# Editing a nanobody against a putative restriction endonuclease domain

The target was a bacterial putative restriction endonuclease domain-containing protein.

Target sequence: MTVQLLRRKFTVQQYHKMFELGILTEDERVELIRGEIIEMSPIGTKHAACVKCLNKLLSSKLRDKVLIAIQDPVELSDNSQPQPDVALLKPRDDFYADAHPKPQDIFLLIEVADSTIIYDREEKIPLYAEANIIAVWLVDINEQVVEVYQQPTATGYQFMQKFAGGETLSIPGFSDVTITVNEIFGR

Starting nanobody, numbered sequentially rather than by an antibody scheme: EVQLVESGGGVVQPGGSLRLSCAASGFMSSGAPLYWYRQAAGIERELIATIISAITTLYVDSVKGRFTISRDNSENTMYLQMNSLRAEDTGLYYCARKNKHLPGLNYWGQGTLVTVSS

In silico complex, binder last:
Amino acid sequence: MTVQLLRRKFTVQQYHKMFELGILTEDERVELIRGEIIEMSPIGTKHAACVKCLNKLLSSKLRDKVLIAIQDPVELSDNSQPQPDVALLKPRDDFYADAHPKPQDIFLLIEVADSTIIYDREEKIPLYAEANIIAVWLVDINEQVVEVYQQPTATGYQFMQKFAGGETLSIPGFSDVTITVNEIFGR
Amino acid sequence: EVQLVESGGGVVQPGGSLRLSCAASGFMSSGAPLYWYRQAAGIERELIATIISAITTLYVDSVKGRFTISRDNSENTMYLQMNSLRAEDTGLYYCARKNKHLPGLNYWGQGTLVTVSS
């Protein structure tokens, strides 16, 4: 018989309290995943460059149709507050100053991955599907490929397709707006 | 501990210009959102402008085209250039920011008074 550890899970409200009381500080690279506080890996130069490119590219193409959040938390449930690399959000009069974005506010989440691709694919993609995030892009820096996930269910996304090179990606909710995978990587 | 200090308020005629500054001290991540709010007498604070990420600026309709927000990356200072000022722009102007892990704005300055009168 194997003894398993019972882990104390935290709610989002308890997680917030830790920041309010200074138990966790703003500069800590953490996120709340299924009630567990997870330390995020350091950001490499290729990862940072890709995020900057996405911000510039998407801002230019979408302008005021969306609000773009960069490496800012989203609140998916009572026990998960991840920090995606890019979020395309519905415009809101408070610019999200009063509350974090929730699943109904989100057109698209983008994760940029280098050494973290397995964690993103195995932990974050299923998390997003369970939260009914309509679409997710997983940008693989090393292979220069974008995995597009759509049609969420409680057990995962029903649709996934890989795109590369000169192939075009459509922006969920904005079918007349497209970008190429090459543009994401600065081509 | 983050502290925010506004400056640059004063008395100006309608049609005039002012430039407000918000100096931040303490830790602040590069590109963290910064907000300008204003409060007229007897009214709740209203959001007027924000600079989110390093390059994206957003404005409410009442100030679009007249106000410009900018940021000095090396000085932890945000600016609000206010042009074509109107009497209804009179009020206390606050800068604010949030701990990104928390909802809501958690850090506020003391405010700087702007008076637009003929």
């Amino acid at each position: 018989m194997t003894v398993q550890l019972l882990r104390r899970k935290f709610t989002v409200q308890q997680y917030h309290k830790m920041f309010e009381l200074g138990i966790l500080t703003e500069d800590e690279r953490v996120e709340l995943i299924r009630g567990e506080i997870i330390e995020m890996s350091p950001i490499g130069t290729k990862h940072a460059a890709c995020v900057k490119c996405l911000n510039k590219l998407l801002s230019s193409k979408l302008r005021d149709k969306v609000l773009i959040a960069i490496q800012d938390p989203v609140e998916l449930s009572d026990n998960s507050q991840p920090q995606p690399d890019v979020a395309l959000l519905k415009p809101r009069d408070d610019f999200y100053a009063d509350a974090h974005p929730k699943p109904q506010d989100i057109f698209l989440l983008i994760e940029v991955a280098d050494s973290t691709i397995i964690y993103d694919r195995e932990e974050k993609i299923p998390l997003y599907a369970e939260a009914n995030i309509i679409a997710v892009w997983l940008v693989d820096i090393n292979e220069q490929v974008v995995e597009v996930y759509q049609q969420p269910t409680a057990t995962g996304y029903q649709f996934m397709q890989k795109f590369a090179g000169g192939e075009t990606l459509s922006i969920p909710g904005f079918s007349d707006v497209t970008i190429t995978v090459n543009e994401i990587f600065g081509r | 501990e983050v502290q925010l200090v506004e400056s640059g308020g004063g008395v100006v005629q309608p049609g005039g210009s002012l430039r407000l500054s918000c100096a931040a001290s303490g830790f602040m991540s590069s590109g963290a959102p910064l907000y300008w709010y204003r409060q007229a007498a007897g009214i709740e604070r209203e959001l007027i402008a924000t600079i989110i990420s390093a390059i994206t600026t957003l404005y409410v309709d009442s100030v679009k085209g007249r106000f410009t927000i900018s940021r000095d990356n090396s000085e932890n200072t945000m600016y609000l250039q206010m042009n074509s000022l109107r009497a209804e722009d009179t009020g206390l102007y606050y800068c604010a920011r949030k701990n990104k892990h928390l909802p809501g704005l958690n850090y506020w300055g003391q405010g700087t008074l702007v008076t637009v009168s003929s």

All structures and binding effects described here were predicted by a model, and none was measured experimentally.

## Trial 1: K100P

Next to the starting design, which served as the first parent, the K100P variant was predicted to bind equally well. In CDR3, the lysine had rested against target P73 and hydrogen-bonded to target Q83. Proline traded both for contact with target E26 and kept the backbone hydrogen bond to target H100, while binder H101 lost its bond to target H16. The lysine side chain appeared dispensable, but a tie left the parent unchanged.

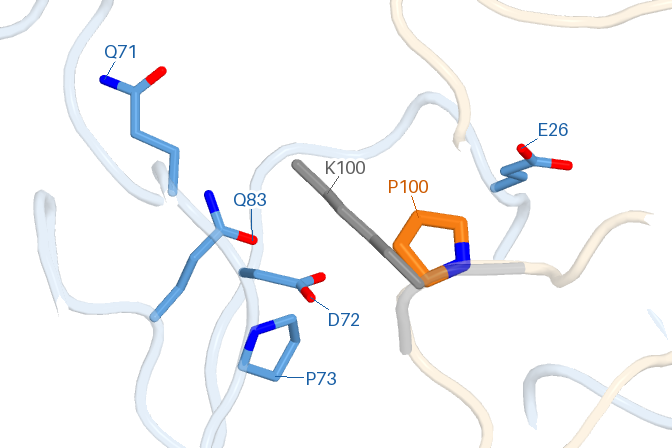
K100P near target E26, P73 and Q83, with the old side chain gray, the new one orange and target residues blue. Throughout, dashed lines are the polar contacts of just the one model drawn; some don't hold up in repeat predictions, and the text doesn't count them.

## Trial 2: S53K

For the S53K variant, binding was expected to be weaker than the parent's, and the edit was dropped. Both side chains lay against target I70, but with lysine, the CDR2 neighbours I52 and L58 lost contact with target L67. The longer, charged residue may have disturbed the loop's hydrophobic fit against this target strand.

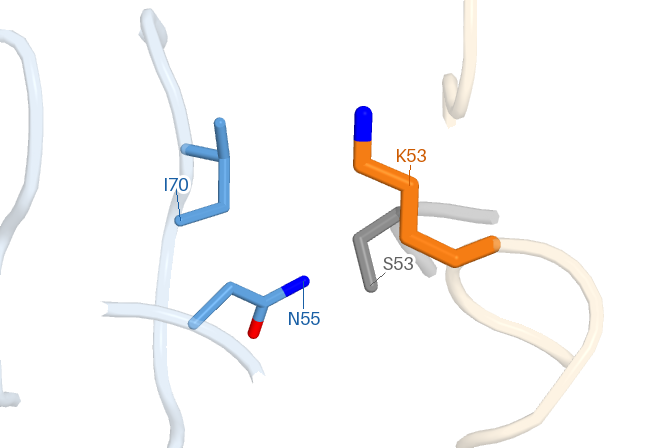
S53K beside target N55 and I70.

## Trial 3: H101S

The H101S variant was predicted to bind as well as the parent, which stayed in place. Serine kept this CDR3 position's backbone hydrogen bonds to target H16 and Q81 and its contact with target F19. It gave up histidine's interactions with target E26 and E28, while binder K100 gained a bond to the backbone of target Q71. The main chain here may have mattered more than the ring.

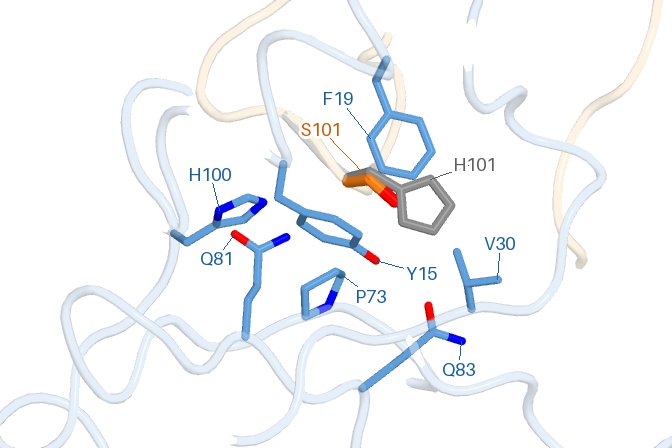
H101S among target Y15, F19, V30 and Q81.

## Trial 4: L105Y

The L105Y variant was expected to bind less avidly than the parent and was set aside. The CDR3 leucine had sat against target A97, whereas tyrosine found no lasting partner. Binder Y35 also lost target A97, and binder L47 lost target D94. Gains elsewhere, including a hydrogen bond from binder Y107 to target E26, did not compensate. The ring was perhaps too bulky to sit beside this target loop.

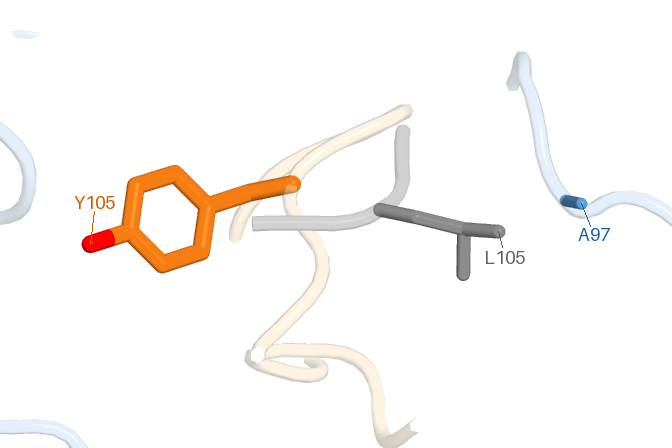
L105Y with target A97.

## Trial 5: N99I

Compared with the parent, the N99I variant was predicted to bind worse and was not kept. Asparagine in CDR3 had leaned on target E26, which isoleucine only grazed. Hydrogen bonds from binder K100 to target Q83 and from binder H101 to the backbone of target E26 also disappeared. A branched, nonpolar residue probably suited this acidic neighbour poorly and shifted the loop.

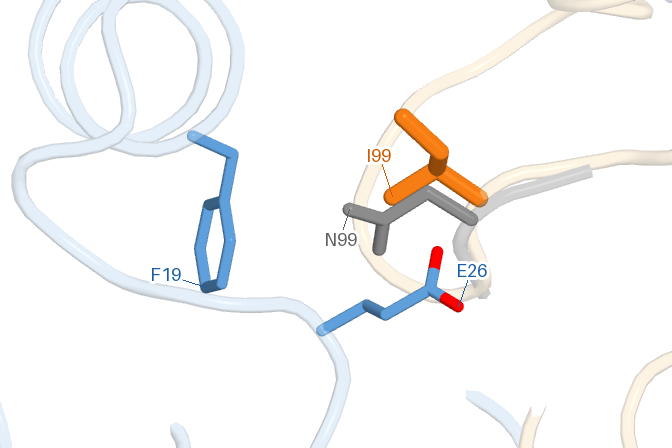
N99I near target F19 and E26.

## Trial 6: Y35F

For the Y35F variant, expected binding was on par with the parent's. Removing the hydroxyl from this CDR1 residue preserved its contact with target A97, suggesting that the aromatic ring was sufficient. The parent retained tyrosine.

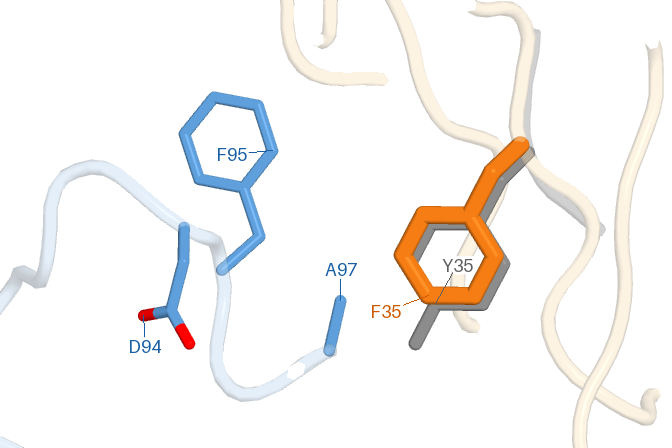
Y35F beside target D94, F95 and A97.

## Trial 7: L105I

The L105I variant was predicted to bind more tightly than the parent, and it became the new parent. Isoleucine has leucine's size but branches nearer the backbone, and it only brushed target A97, where leucine had made firmer contact. Over in CDR2, binder S53 gained a backbone hydrogen bond to target N55. The nanobody may have settled differently, but the local contacts did not explain the gain.

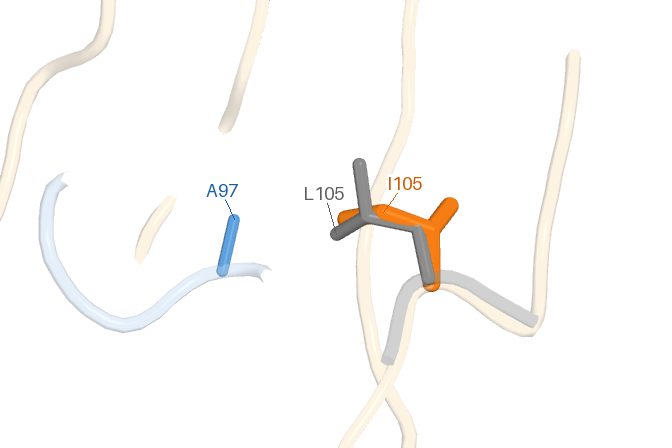
L105I with target A97.

## Trial 8: L58Y

The L58Y variant was expected to bind about as well as the parent and was not adopted. Tyrosine preserved this CDR2 position's contacts with target L67 and F95 and added a hydrogen bond to the backbone of target I68. Among other shifts, binder T56 gained a bond to target N55 while binder S53 lost one, and binder I52 left target L67. Gains and losses may have cancelled.

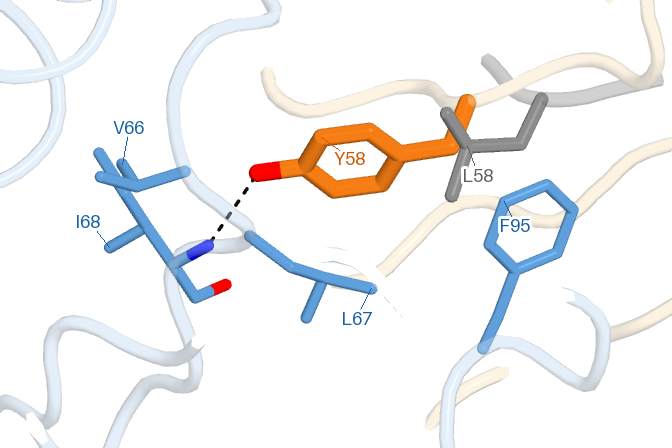
L58Y among target V66, L67, I68 and F95.

## Trial 9: L58F, N99D and I105V

Next to the parent, the variant with L58F, N99D and I105V was predicted to bind far worse and was discarded. Phenylalanine kept leucine's contacts with target L67 and F95. Aspartate, however, put a negative charge beside target E26, and the smaller valine lost even the light touch on target A97. Binder F27 also came away from target E26 and D27. Charge repulsion was a plausible cause, although no edit was isolated.

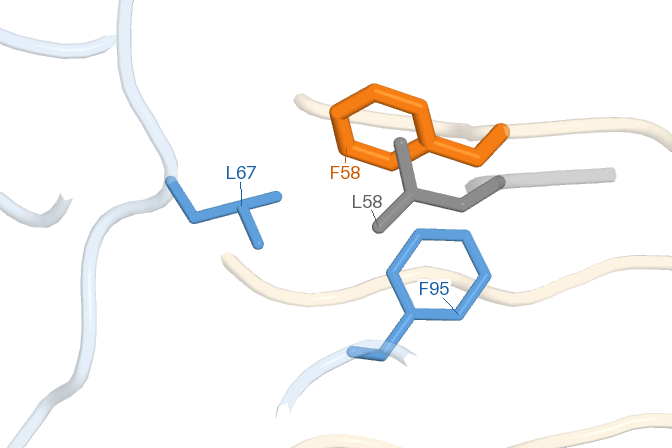
L58F beside target L67 and F95.

## Trial 10: T56N, L58Y and K100R

For the variant with T56N, L58Y and K100R, binding was expected to be stronger than the parent's, and all three edits were carried forward. In CDR2, threonine had scarcely reached target S59, whereas asparagine hydrogen-bonded to both N55 and S59 on the target helix. Tyrosine again added a bond to the backbone of target I68.

In CDR3, arginine gave up lysine's bond to target Q83 but formed a salt bridge with target D72 and a hydrogen bond to the backbone of target Q71. Its broad guanidinium group can serve several acceptors at once. The gain belonged to the combination, since L58Y alone had been neutral and the other edits were not tested singly.

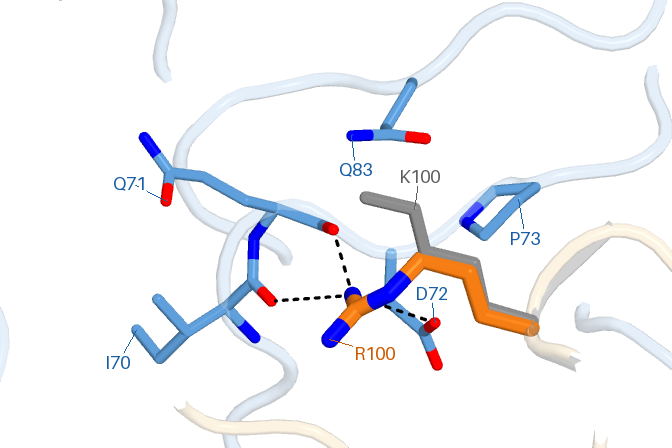
K100R near target Q71, D72, P73 and Q83.

## Trial 11: T50M, Y58W and G104K

The variant with T50M, Y58W and G104K was predicted to bind less tightly than the new parent and was dropped. Methionine added target L67 to threonine's contact with target F95, and tryptophan spread over more surface but lost the bond to target I68. Lysine touched target D98 in place of glycine's backbone-to-backbone bond with target A97. The extra packing apparently did not repay the lost hydrogen bonds, though the edits' effects could not be separated.

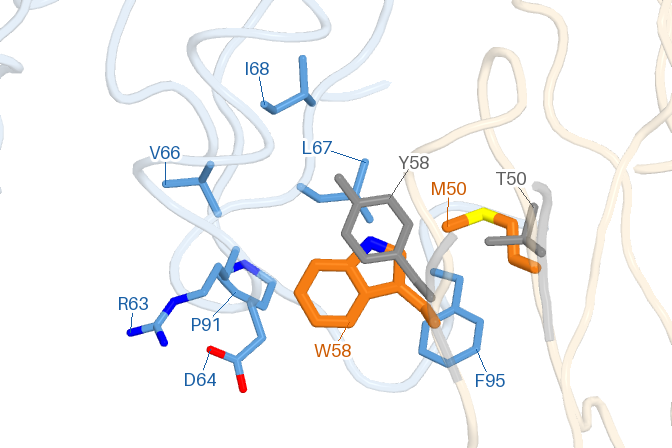
Y58W and T50M among target V66, L67, I68, P91 and F95.

## Trial 12: I52R, S53T and N99H

The variant with I52R, S53T and N99H was expected to bind less avidly than the parent and was not kept. Arginine exchanged isoleucine's contact with target L67 for one with target F95 and a bond to the backbone of target I68. Histidine reached target F19 as well as E26. Threonine lost serine's bond to target N55, and binder I55 left target N55 and K56, so a loosened hold on that helix may have been responsible.

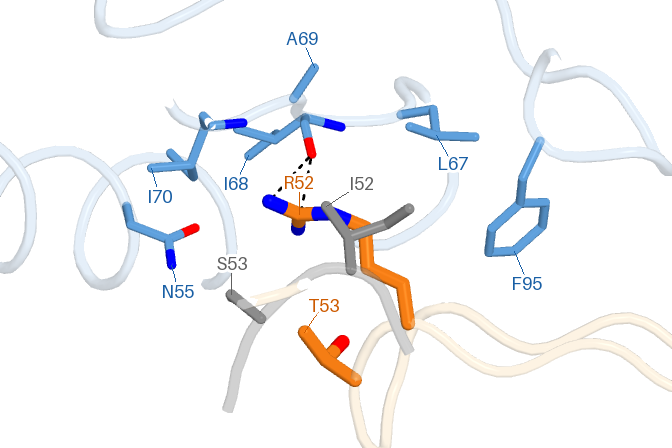
I52R and S53T near target N55, L67, I68 and F95.

## Trial 13: T50V, L102Q and G104Y

Compared with the parent, the variant with T50V, L102Q and G104Y was predicted to bind equally well, so the parent stood. Valine still met target F95. Glutamine kept target F19, lost target H16 and E20, and made a backbone bond to target H100. Tyrosine only skimmed the surface and gave up glycine's bond to target A97. New hydrogen bonds from binder K98 and P103 to the backbone of that same target loop may have compensated.

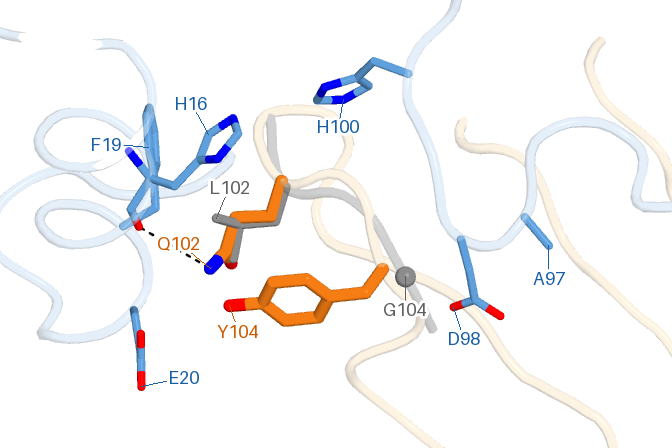
L102Q and G104Y with target H16, F19, E20, A97 and H100.

## Trial 14: Y58I

For the Y58I variant, binding was expected to be weaker than the parent's, and tyrosine stayed. Isoleucine still lay against target L67 and F95, but its side chain could not hydrogen-bond to the backbone of target I68. This suggested that tyrosine's reach and hydroxyl were useful. Since leucine and tyrosine had tied in trial 8, the loss may also have reflected isoleucine's shape or the changed parent.

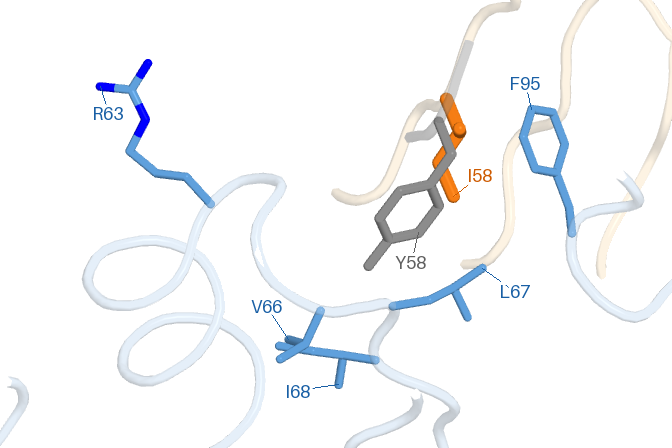
Y58I beside target L67, I68 and F95.

## Trial 15: N56Q

The N56Q variant was predicted to bind less tightly than the parent and was set aside. Glutamine carries the same amide one methylene farther out. It rested against target S59 and I68 but made neither of asparagine's hydrogen bonds to target N55 and S59. Such bonds depend on distance and angle, and the longer side chain probably overshot its partners.

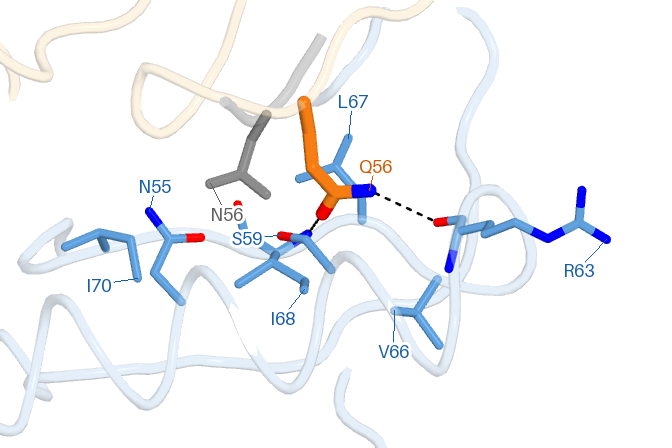
N56Q near target N55, S59 and I68.

## Trial 16: H101Y

The H101Y variant was expected to bind about as well as the parent, which kept histidine. Tyrosine retained the contacts with target F19 and E26, reached target V30, and exchanged a bond to the backbone of target E26 for one to that of V30. With both serine and tyrosine tolerated, side-chain size seemed unimportant here. All three residues shared the contact with target F19 and a backbone bond to target Q81.

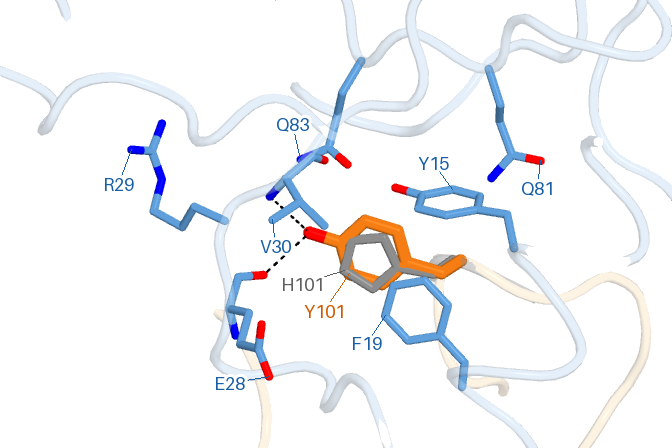
H101Y among target F19, E28, V30 and Q81.

## Trial 17: I52N, Y58D and N99Y

Next to the parent, the variant with I52N, Y58D and N99Y was predicted to bind worse and was discarded. Asparagine left target L67 and bonded to the backbone of target I68, while the new tyrosine stayed against target E26. Aspartate lost position 58's hydrogen bond and placed a charge against hydrophobic target L67 and F95, probably at a desolvation cost. Binder S53 and I55 also lost their contacts with the target helix, leaving several possible causes.

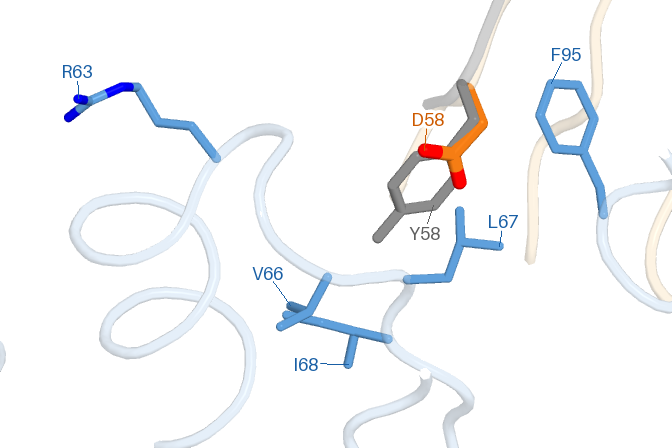
Y58D beside target L67, I68 and F95.

## Trial 18: Y58K, H101Y and P103A

For the variant with Y58K, H101Y and P103A, binding was expected to be weaker than the parent's, and the edits were dropped. Lysine formed a salt bridge with target D64 and a bond to the backbone of target V66, but abandoned target L67 and I68. Tyrosine again reached target V30, while alanine lost proline's contact with target H16. Because H101Y alone had been neutral, the likelier causes were lysine's lost contacts or a looser CDR3 without proline.

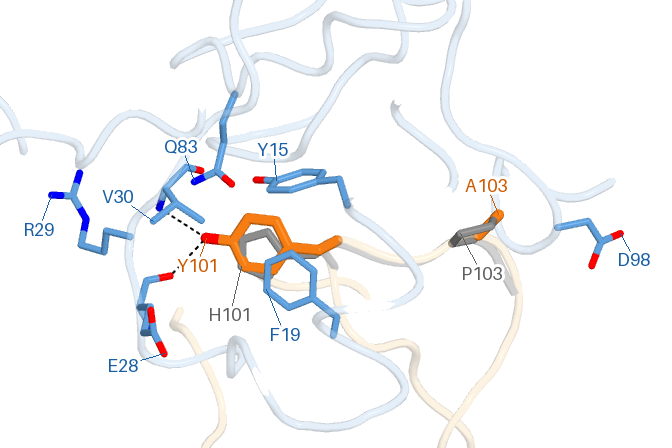
H101Y and P103A with target Y15, F19, V30 and D98.

## The resulting design and what the target wants

The best design came from trial 10 and carried T56N, L58Y, K100R and L105I. It was predicted to bind far better than the starting nanobody.

Final sequence: EVQLVESGGGVVQPGGSLRLSCAASGFMSSGAPLYWYRQAAGIERELIATIISAINTYYVDSVKGRFTISRDNSENTMYLQMNSLRAEDTGLYYCARKNRHLPGINYWGQGTLVTVSS

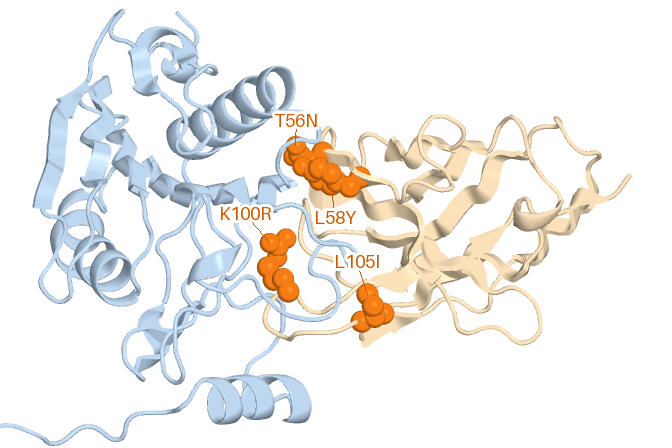
The final complex, with the target pale blue, the binder pale orange and side chains that differ from the start as orange spheres.

In the binder's CDR2, the predictions favored hydrophobic packing edged with well-placed hydrogen bonds. Binder I52 and Y58 covered target L67, and Y58 also met target F95 and the backbone of target I68. Short polar side chains, binder S53 and N56, suited the target helix bearing N55 and S59. Lysine at 53, glutamine at 56 and isoleucine at 58 each weakened predicted binding, as did combinations that put a charge at 58.

In CDR3, the favored design had neutral, polar N99 beside target E26, which also paired with binder R97. It placed R100 against target D72 and had isoleucine at 105, where tyrosine fared poorly. Binder position 101 accepted small or aromatic side chains, and positions 35 and 50 tolerated conservative edits.

The predictions argued against isoleucine at binder position 99, and probably against a negative charge there. They also discouraged adding bulk at the expense of existing hydrogen bonds, or pulling CDR2 away from the target helix.